Nanobody variants against a Micromonospora anti-sigma factor antagonist

The starting design is a nanobody with this sequence: EVQLLESGGGEVQPGGSLRLSCAASGFSVSTSDMSWYRQAPGKQREWVSVITKDGIIRYAESVKGRFTISRDNAKNTLYLQMSSLRAEDTAVYYCAKGYVGSRISVLAYWGQGTLVTVKP

Its target is an anti-sigma factor antagonist from Micromonospora: MSIGPFTVAEGRGRLVVTGEIDIATSGELASVLADLLDGAPPAALELDFGGVRFLDSSGILVLLRAQGRAADRGCRLTVADVQPTVRRVLEITGVLELLGLGTSAEAADDAPPIR

The predicted pose of the binder on its target:
Amino acid sequence: MSIGPFTVAEGRGRLVVTGEIDIATSGELASVLADLLDGAPPAALELDFGGVRFLDSSGILVLLRAQGRAADRGCRLTVADVQPTVRRVLEITGVLELLGLGTSAEAADDAPPIR
Amino acid sequence: EVQLLESGGGEVQPGGSLRLSCAASGFSVSTSDMSWYRQAPGKQREWVSVITKDGIIRYAESVKGRFTISRDNAKNTLYLQMSSLRAEDTAVYYCAKGYVGSRISVLAYWGQGTLVTVKP
């Protein structure tokens, strides 16, 4: 089974990450992100975290640095498809909305009723 | 737009050789970390080799001494020269922009792969 291909088309990009992000591995993530962002980055870059089983503070720092770097270059960096345990880490550390995982798409549970 | 296209696979006898090619477009292979990986039927994808943008080359232990990764910047093409092929090398081979290791993989783009079959 192939991992789905990632196409940079129409100003959009996707990077697939699988495994564990900790102090021993976060440098590899940082390196690939820097390579993409230093070149001609897309207007939007989505990090597919569906295969990420673990994330600690070193990984969060990499993501925050990459977010700032992307913003400086006009690239909106987001994270998607996070597993429940990783989502909890991002939630506890307060970075969900910065990474595009907040409630912006599902906000308004007290949304306006029908008129 | 970025594309990767693998070719060069086929059937070989044990001990034989093949050279796989990965034609890249939309970016330069010389400015990216580039990897080969493979997937045998019913098995997980296995990293094979990487050549970094700085020219550092690494191999999985199972292929060290038998496979050689290289790139041709003028043709924007990544290569994998395989020699002393064994039955366990039978797999679909993929190239990718990025890195695949035992604990983490970070991949942008790969092609549909090229099949290498080492006949018993």

All structures and binding outcomes here are computed predictions, with nothing measured experimentally. Numbering runs sequentially along each chain.

The binder's CDR3 loop lies along a target strand, with Arg103, Ser105 and Leu107 forming backbone hydrogen bonds to target Glu20, Thr18 and Val16. Between them, Ile104 and Val106 reach toward both the strand and a neighbouring helix. Binder Tyr99 rests against that helix, Ser32 and Lys97 engage target Asp35, and Ala108 through Trp110 meet the target's N-terminal loop. Each round modifies the parent sequence, the best design so far.

1. What does G98F do near the start of CDR3? Prediction: It is expected to hurt greatly. Gly98 only grazes target Val32, and with Phe98 the binder has no reliable placement. The ring may lack room, or the loop may need glycine's flexibility.

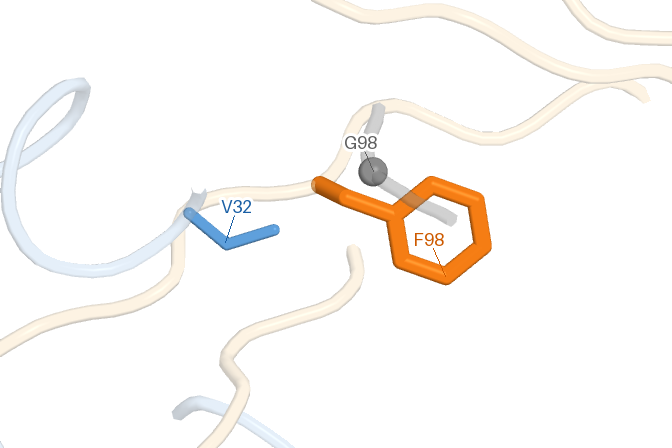
G98F overlaid on the parent pose near target Val32, with the old side chain gray, the new orange and target residues blue. Each close-up shows one of several predicted models, with close polar atoms joined by dashes; the text counts only contacts that most of the models share.

2. How does Y99L fare? Prediction: The complex is predicted to be strongly destabilized. Tyr99 lies against target Glu28, whereas the leucine variant cannot be positioned with confidence. A flat ring may suit this helix surface better.

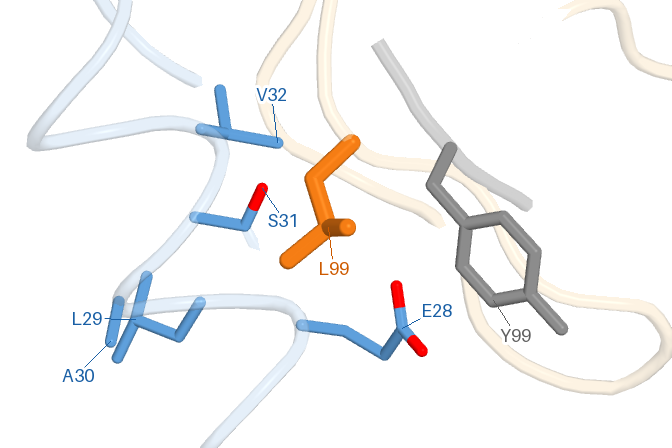
Y99L overlaid on the parent pose, with target Glu28 through Val32.

3. What follows from L107I? Prediction: The variant is predicted to bind much more tightly and becomes the parent sequence. The backbone bond to target Val16 persists as the pose shifts. Binder Tyr99 gains a hydrogen bond to Glu28 and contact with Val32, while Lys97 loses its Asp35 salt bridge and Val106 leaves Leu29. Isoleucine branches at its beta carbon, which plausibly favors the extended backbone needed for strand pairing.

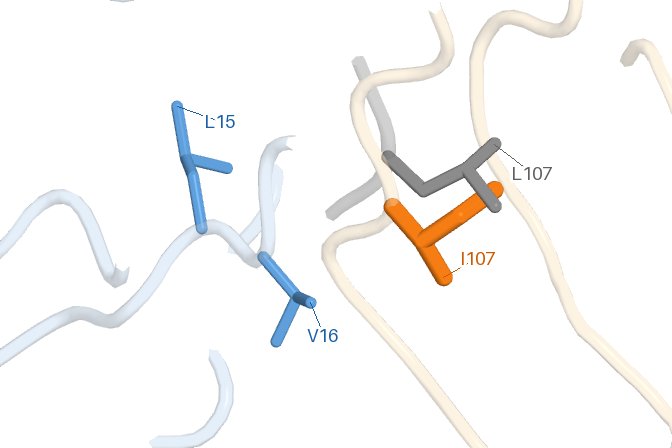
L107I beside target Leu15 and Val16.

4. What is the effect of A108R? Prediction: The modelled interface improves, and the replacement is carried forward. Ala108 only brushes the target, but Arg108 settles against target Leu15 and Leu36, probably helped by its reach. Binder Val106, Trp110 and Gln112 also pick up target Leu29, Phe6 and Ile3, respectively.

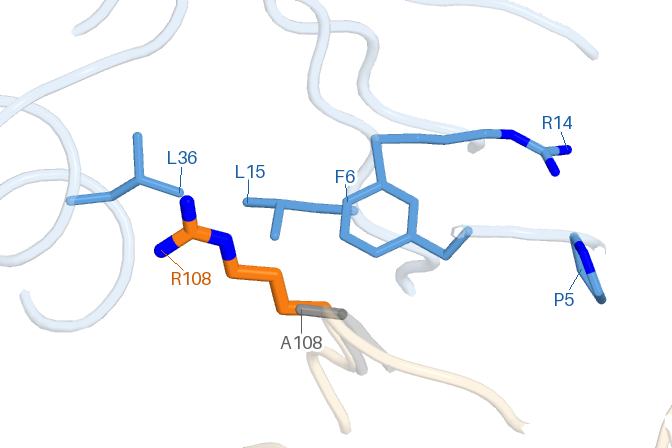
A108R among target Pro5, Phe6, Arg14, Leu15 and Leu36.

5. How does R108L compare? Prediction: It is predicted to impair binding severely. Leucine keeps target Leu15 but trades Leu36 for Val32, and binder Tyr109 gains Phe6. Hydrophobicity alone seems unable to replace arginine's length or charged tip.

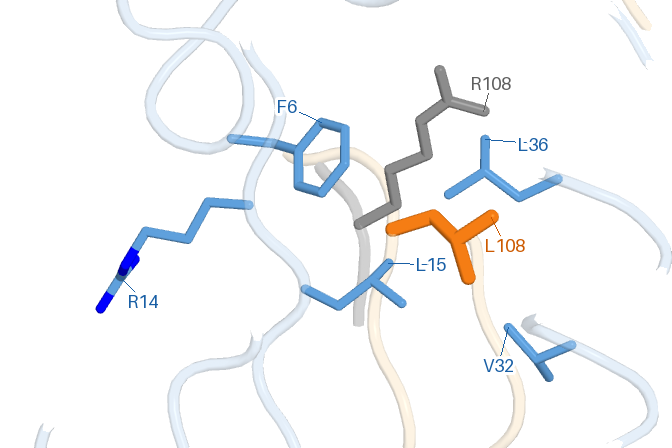
R108L near target Leu15, Val32 and Leu36.

6. Does S105N change anything? Prediction: Modelled binding is about the same, so the parent sequence stays. Either residue bonds to target Thr18 through its backbone, which may explain the tolerance. Elsewhere, binder Tyr94 meets target Phe6, Val106 loses Leu29, and Arg45 approaches the target's like-charged Arg14.

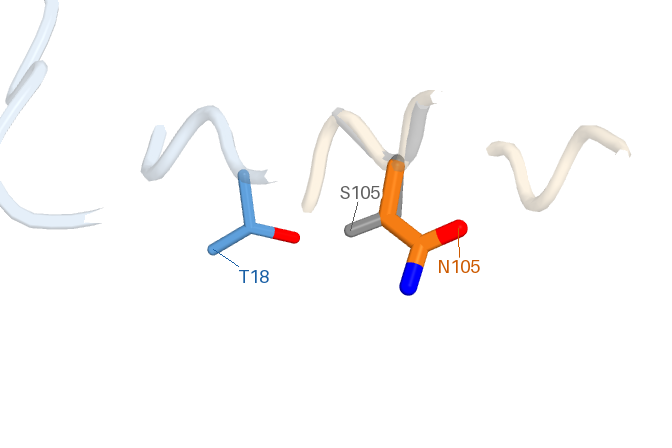
S105N beside target Thr18.

7. What happens with I104R? Prediction: Much weaker binding is expected. Ile104 nestles among target Val17, Thr25 and Glu28, while the arginine variant finds no dependable binding position. Despite the nearby glutamate, this spot appears to prefer a compact nonpolar group.

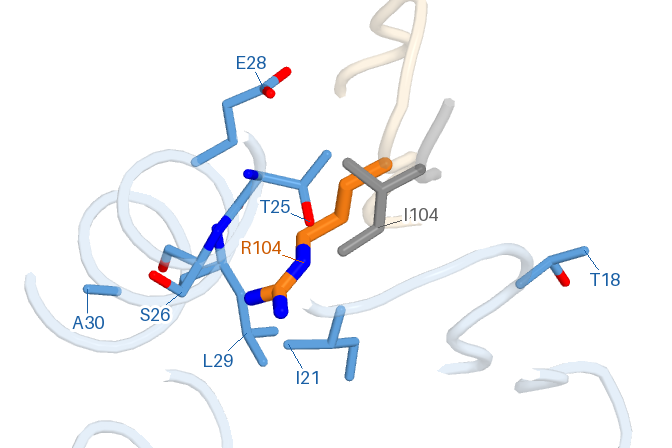
I104R overlaid on the parent pose, near target Ile21, Thr25 and Glu28.

8. Where does V106M lead? Prediction: It is predicted to destabilize the complex greatly. Val106 sits in a hydrophobic groove formed by target Leu15, Val17, Leu29 and Val32. With methionine the binder's placement becomes uncertain, perhaps because the longer chain fits poorly.

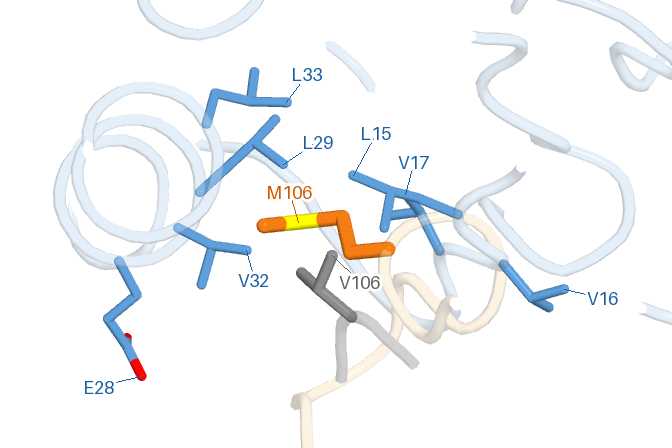
V106M overlaid on the parent pose, among target Leu15, Val17, Leu29 and Val32.

9. What does Y109D do at the end of CDR3? Prediction: The modelled interface deteriorates sharply. Neither residue touches the target consistently, yet binder Ile104, Trp110 and Gln112 lose target Glu28, Phe6 and Ile3, respectively. The effect looks indirect, with tyrosine possibly supporting the loop's shape.

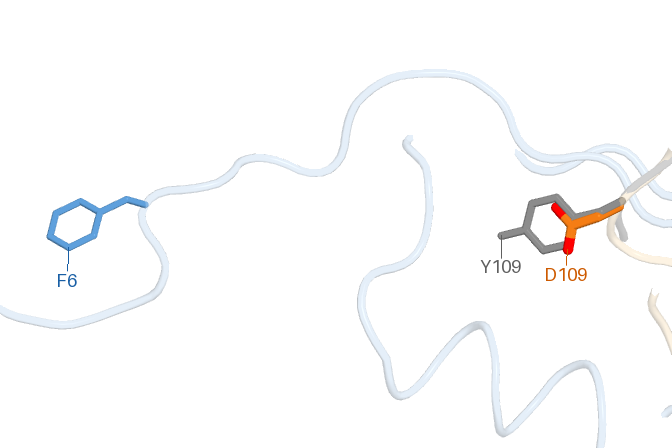
Y109D near target Phe6.

10. How does R108M perform? Prediction: The variant is predicted to bind far more weakly. Methionine retains target Leu15 but, like leucine, misses Leu36. Binder Val106 loses Leu29 and Trp110 loses Phe6, although Tyr109 gains Pro5. A flexible chain without arginine's tip seems insufficient.

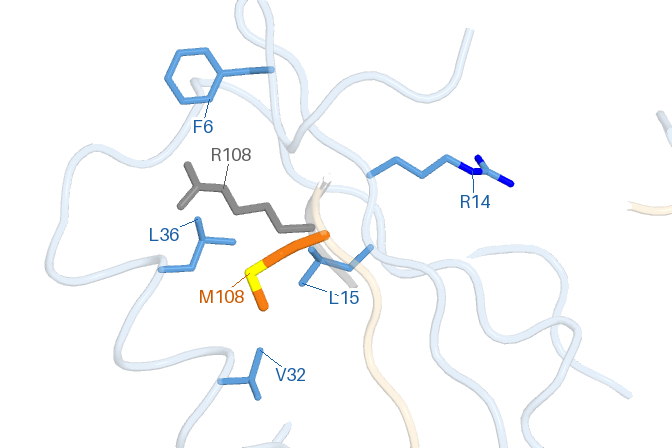
R108M near target Phe6, Leu15 and Leu36.

11. What comes of V106F? Prediction: It is expected to hurt substantially. Phenylalanine keeps valine's target partners and adds Glu28, but binder Ile104 loses Glu28 and Arg108 loses Leu15. The ring probably makes room for itself at its neighbours' expense.

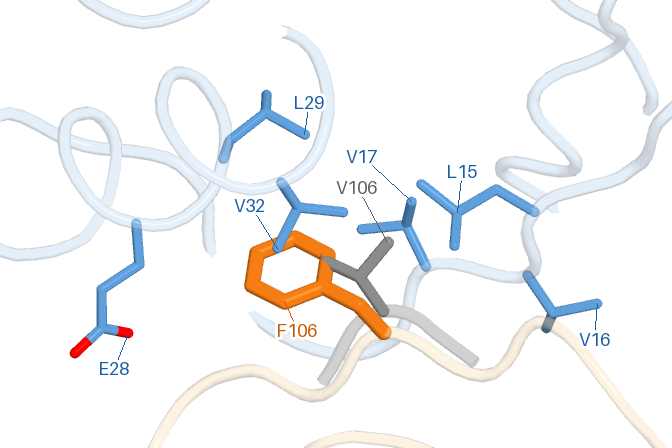
V106F among target Leu15, Val17, Glu28, Leu29 and Val32.

12. How does S105T fare? Prediction: It is predicted to improve binding and joins the parent sequence. The backbone bond to target Thr18 remains. Binder Tyr94 gains Phe6, while Val106 and Gln112 release Leu29 and Ile3. Asparagine also brings the Tyr94 contact without benefit, so threonine's strand-favoring beta branch is the likelier explanation.

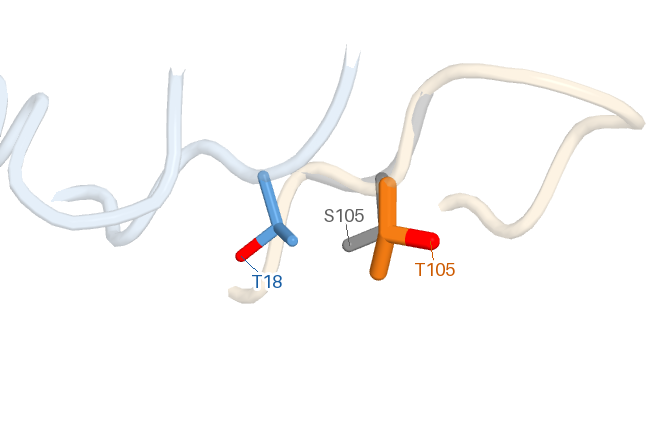
S105T beside target Thr18.

13. What does I107L do in this background? Prediction: Restoring leucine is predicted to impair binding greatly. The backbone still pairs with target Val16, and binder Val106 regains Leu29. However, framework Arg45 and Tyr94 leave target Phe6, and Tyr99 loses its hydrogen bond to Glu28. Isoleucine may help set how the whole binder sits.

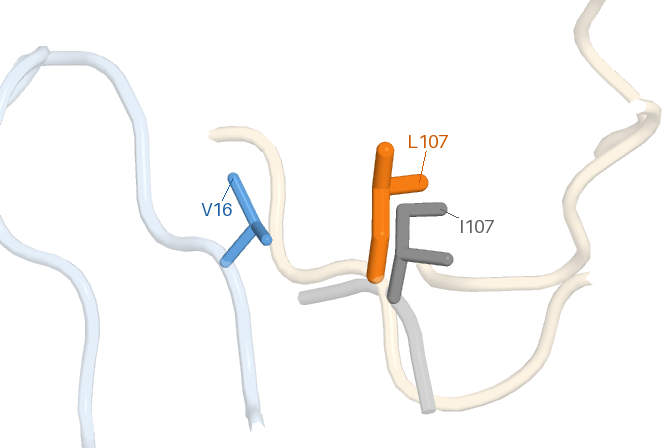
I107L beside target Val16.

14. What is the effect of I104Y? Prediction: A far less stable complex is expected. Isoleucine's fit against target Val17, Thr25 and Glu28 gives way to an uncertain placement. Like arginine, tyrosine may be too large here.

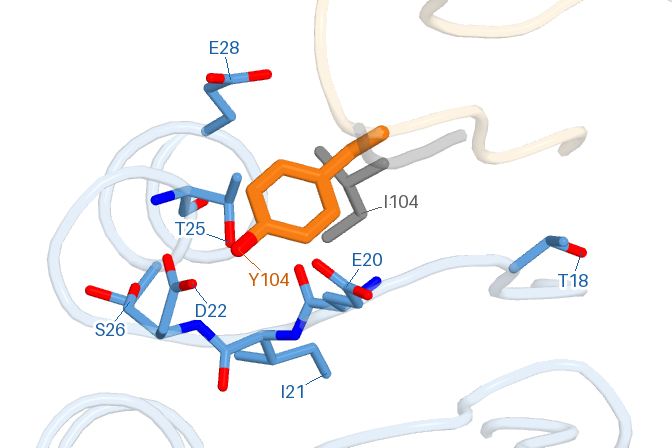
I104Y overlaid on the parent pose, near target Ile21, Thr25 and Glu28.

15. How does I107W compare? Prediction: The variant is predicted to bind more weakly. Tryptophan keeps the backbone bond to target Val16 and also leans against it. Binder Thr105 adds a hydrogen bond to Thr18, while Tyr99 loses Val32. The added contacts apparently cannot make up for losing isoleucine's shape.

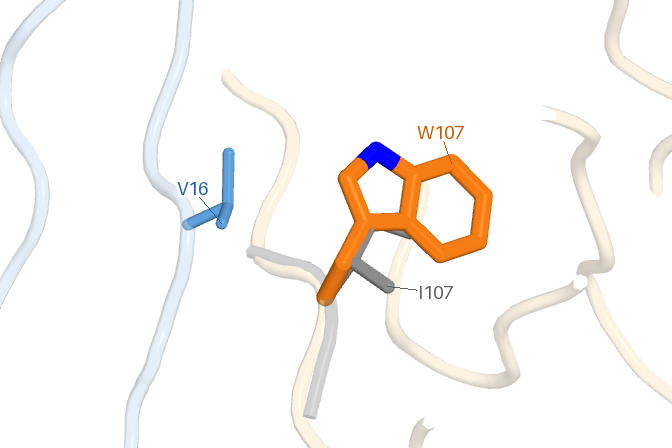
I107W beside target Val16.

16. What happens with V106A? Prediction: The modelled interface deteriorates markedly. Valine touches target Leu15, Val17 and Val32, whereas alanine reaches only Val32, and binder Arg108 also loses Leu15. Alanine probably leaves the groove underfilled.

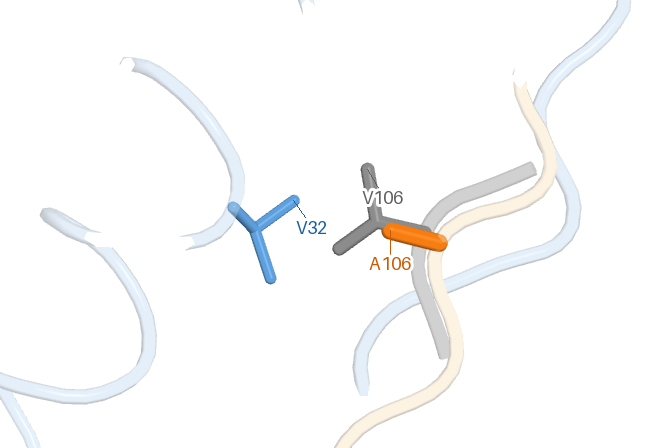
V106A near target Val32, with the parent binder overlaid on the new pose.

The best design overall carries S105T+L107I+A108R and is predicted to bind much more tightly than the start: EVQLLESGGGEVQPGGSLRLSCAASGFSVSTSDMSWYRQAPGKQREWVSVITKDGIIRYAESVKGRFTISRDNAKNTLYLQMSSLRAEDTAVYYCAKGYVGSRITVIRYWGQGTLVTVKP

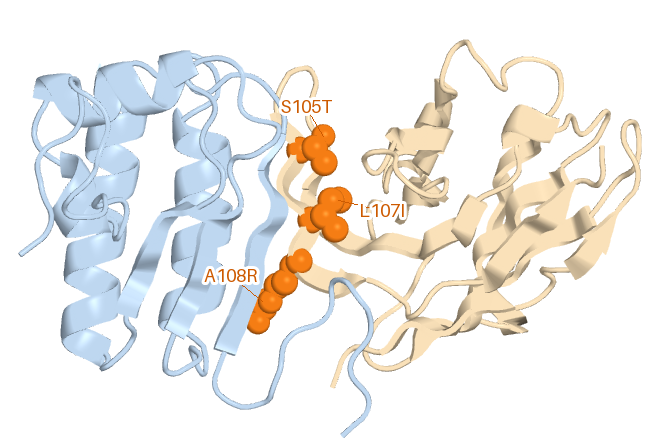
The final complex, with the target pale blue, the binder pale orange and the side chains of S105T+L107I+A108R as orange spheres.

For this target, the predictions favor a CDR3 that pairs backbone to backbone with target Val16, Thr18 and Glu20. Beta-branched residues suit this stretch, with threonine preferred at binder position 105 and isoleucine at 107. Compact hydrophobic Ile104 and Val106 fill the space between the target's strand and helix, flanked by aromatic Tyr99 on the helix and long Arg108 against target Leu15 and Leu36. Binder Arg103 forms salt bridges with target Glu20 and Asp22, and framework Arg45, Tyr94 and Trp110 gather around target Phe6, although no round tests these positions.

The predictions disfavor a bulky ring at binder position 98, leucine at 99, arginine or tyrosine at 104, larger or smaller side chains at 106, and leucine or tryptophan at 107. They also argue against exchanging Arg108 for a purely hydrophobic residue, or Tyr109 for aspartate, even though that tyrosine has no steady target contact in the final design.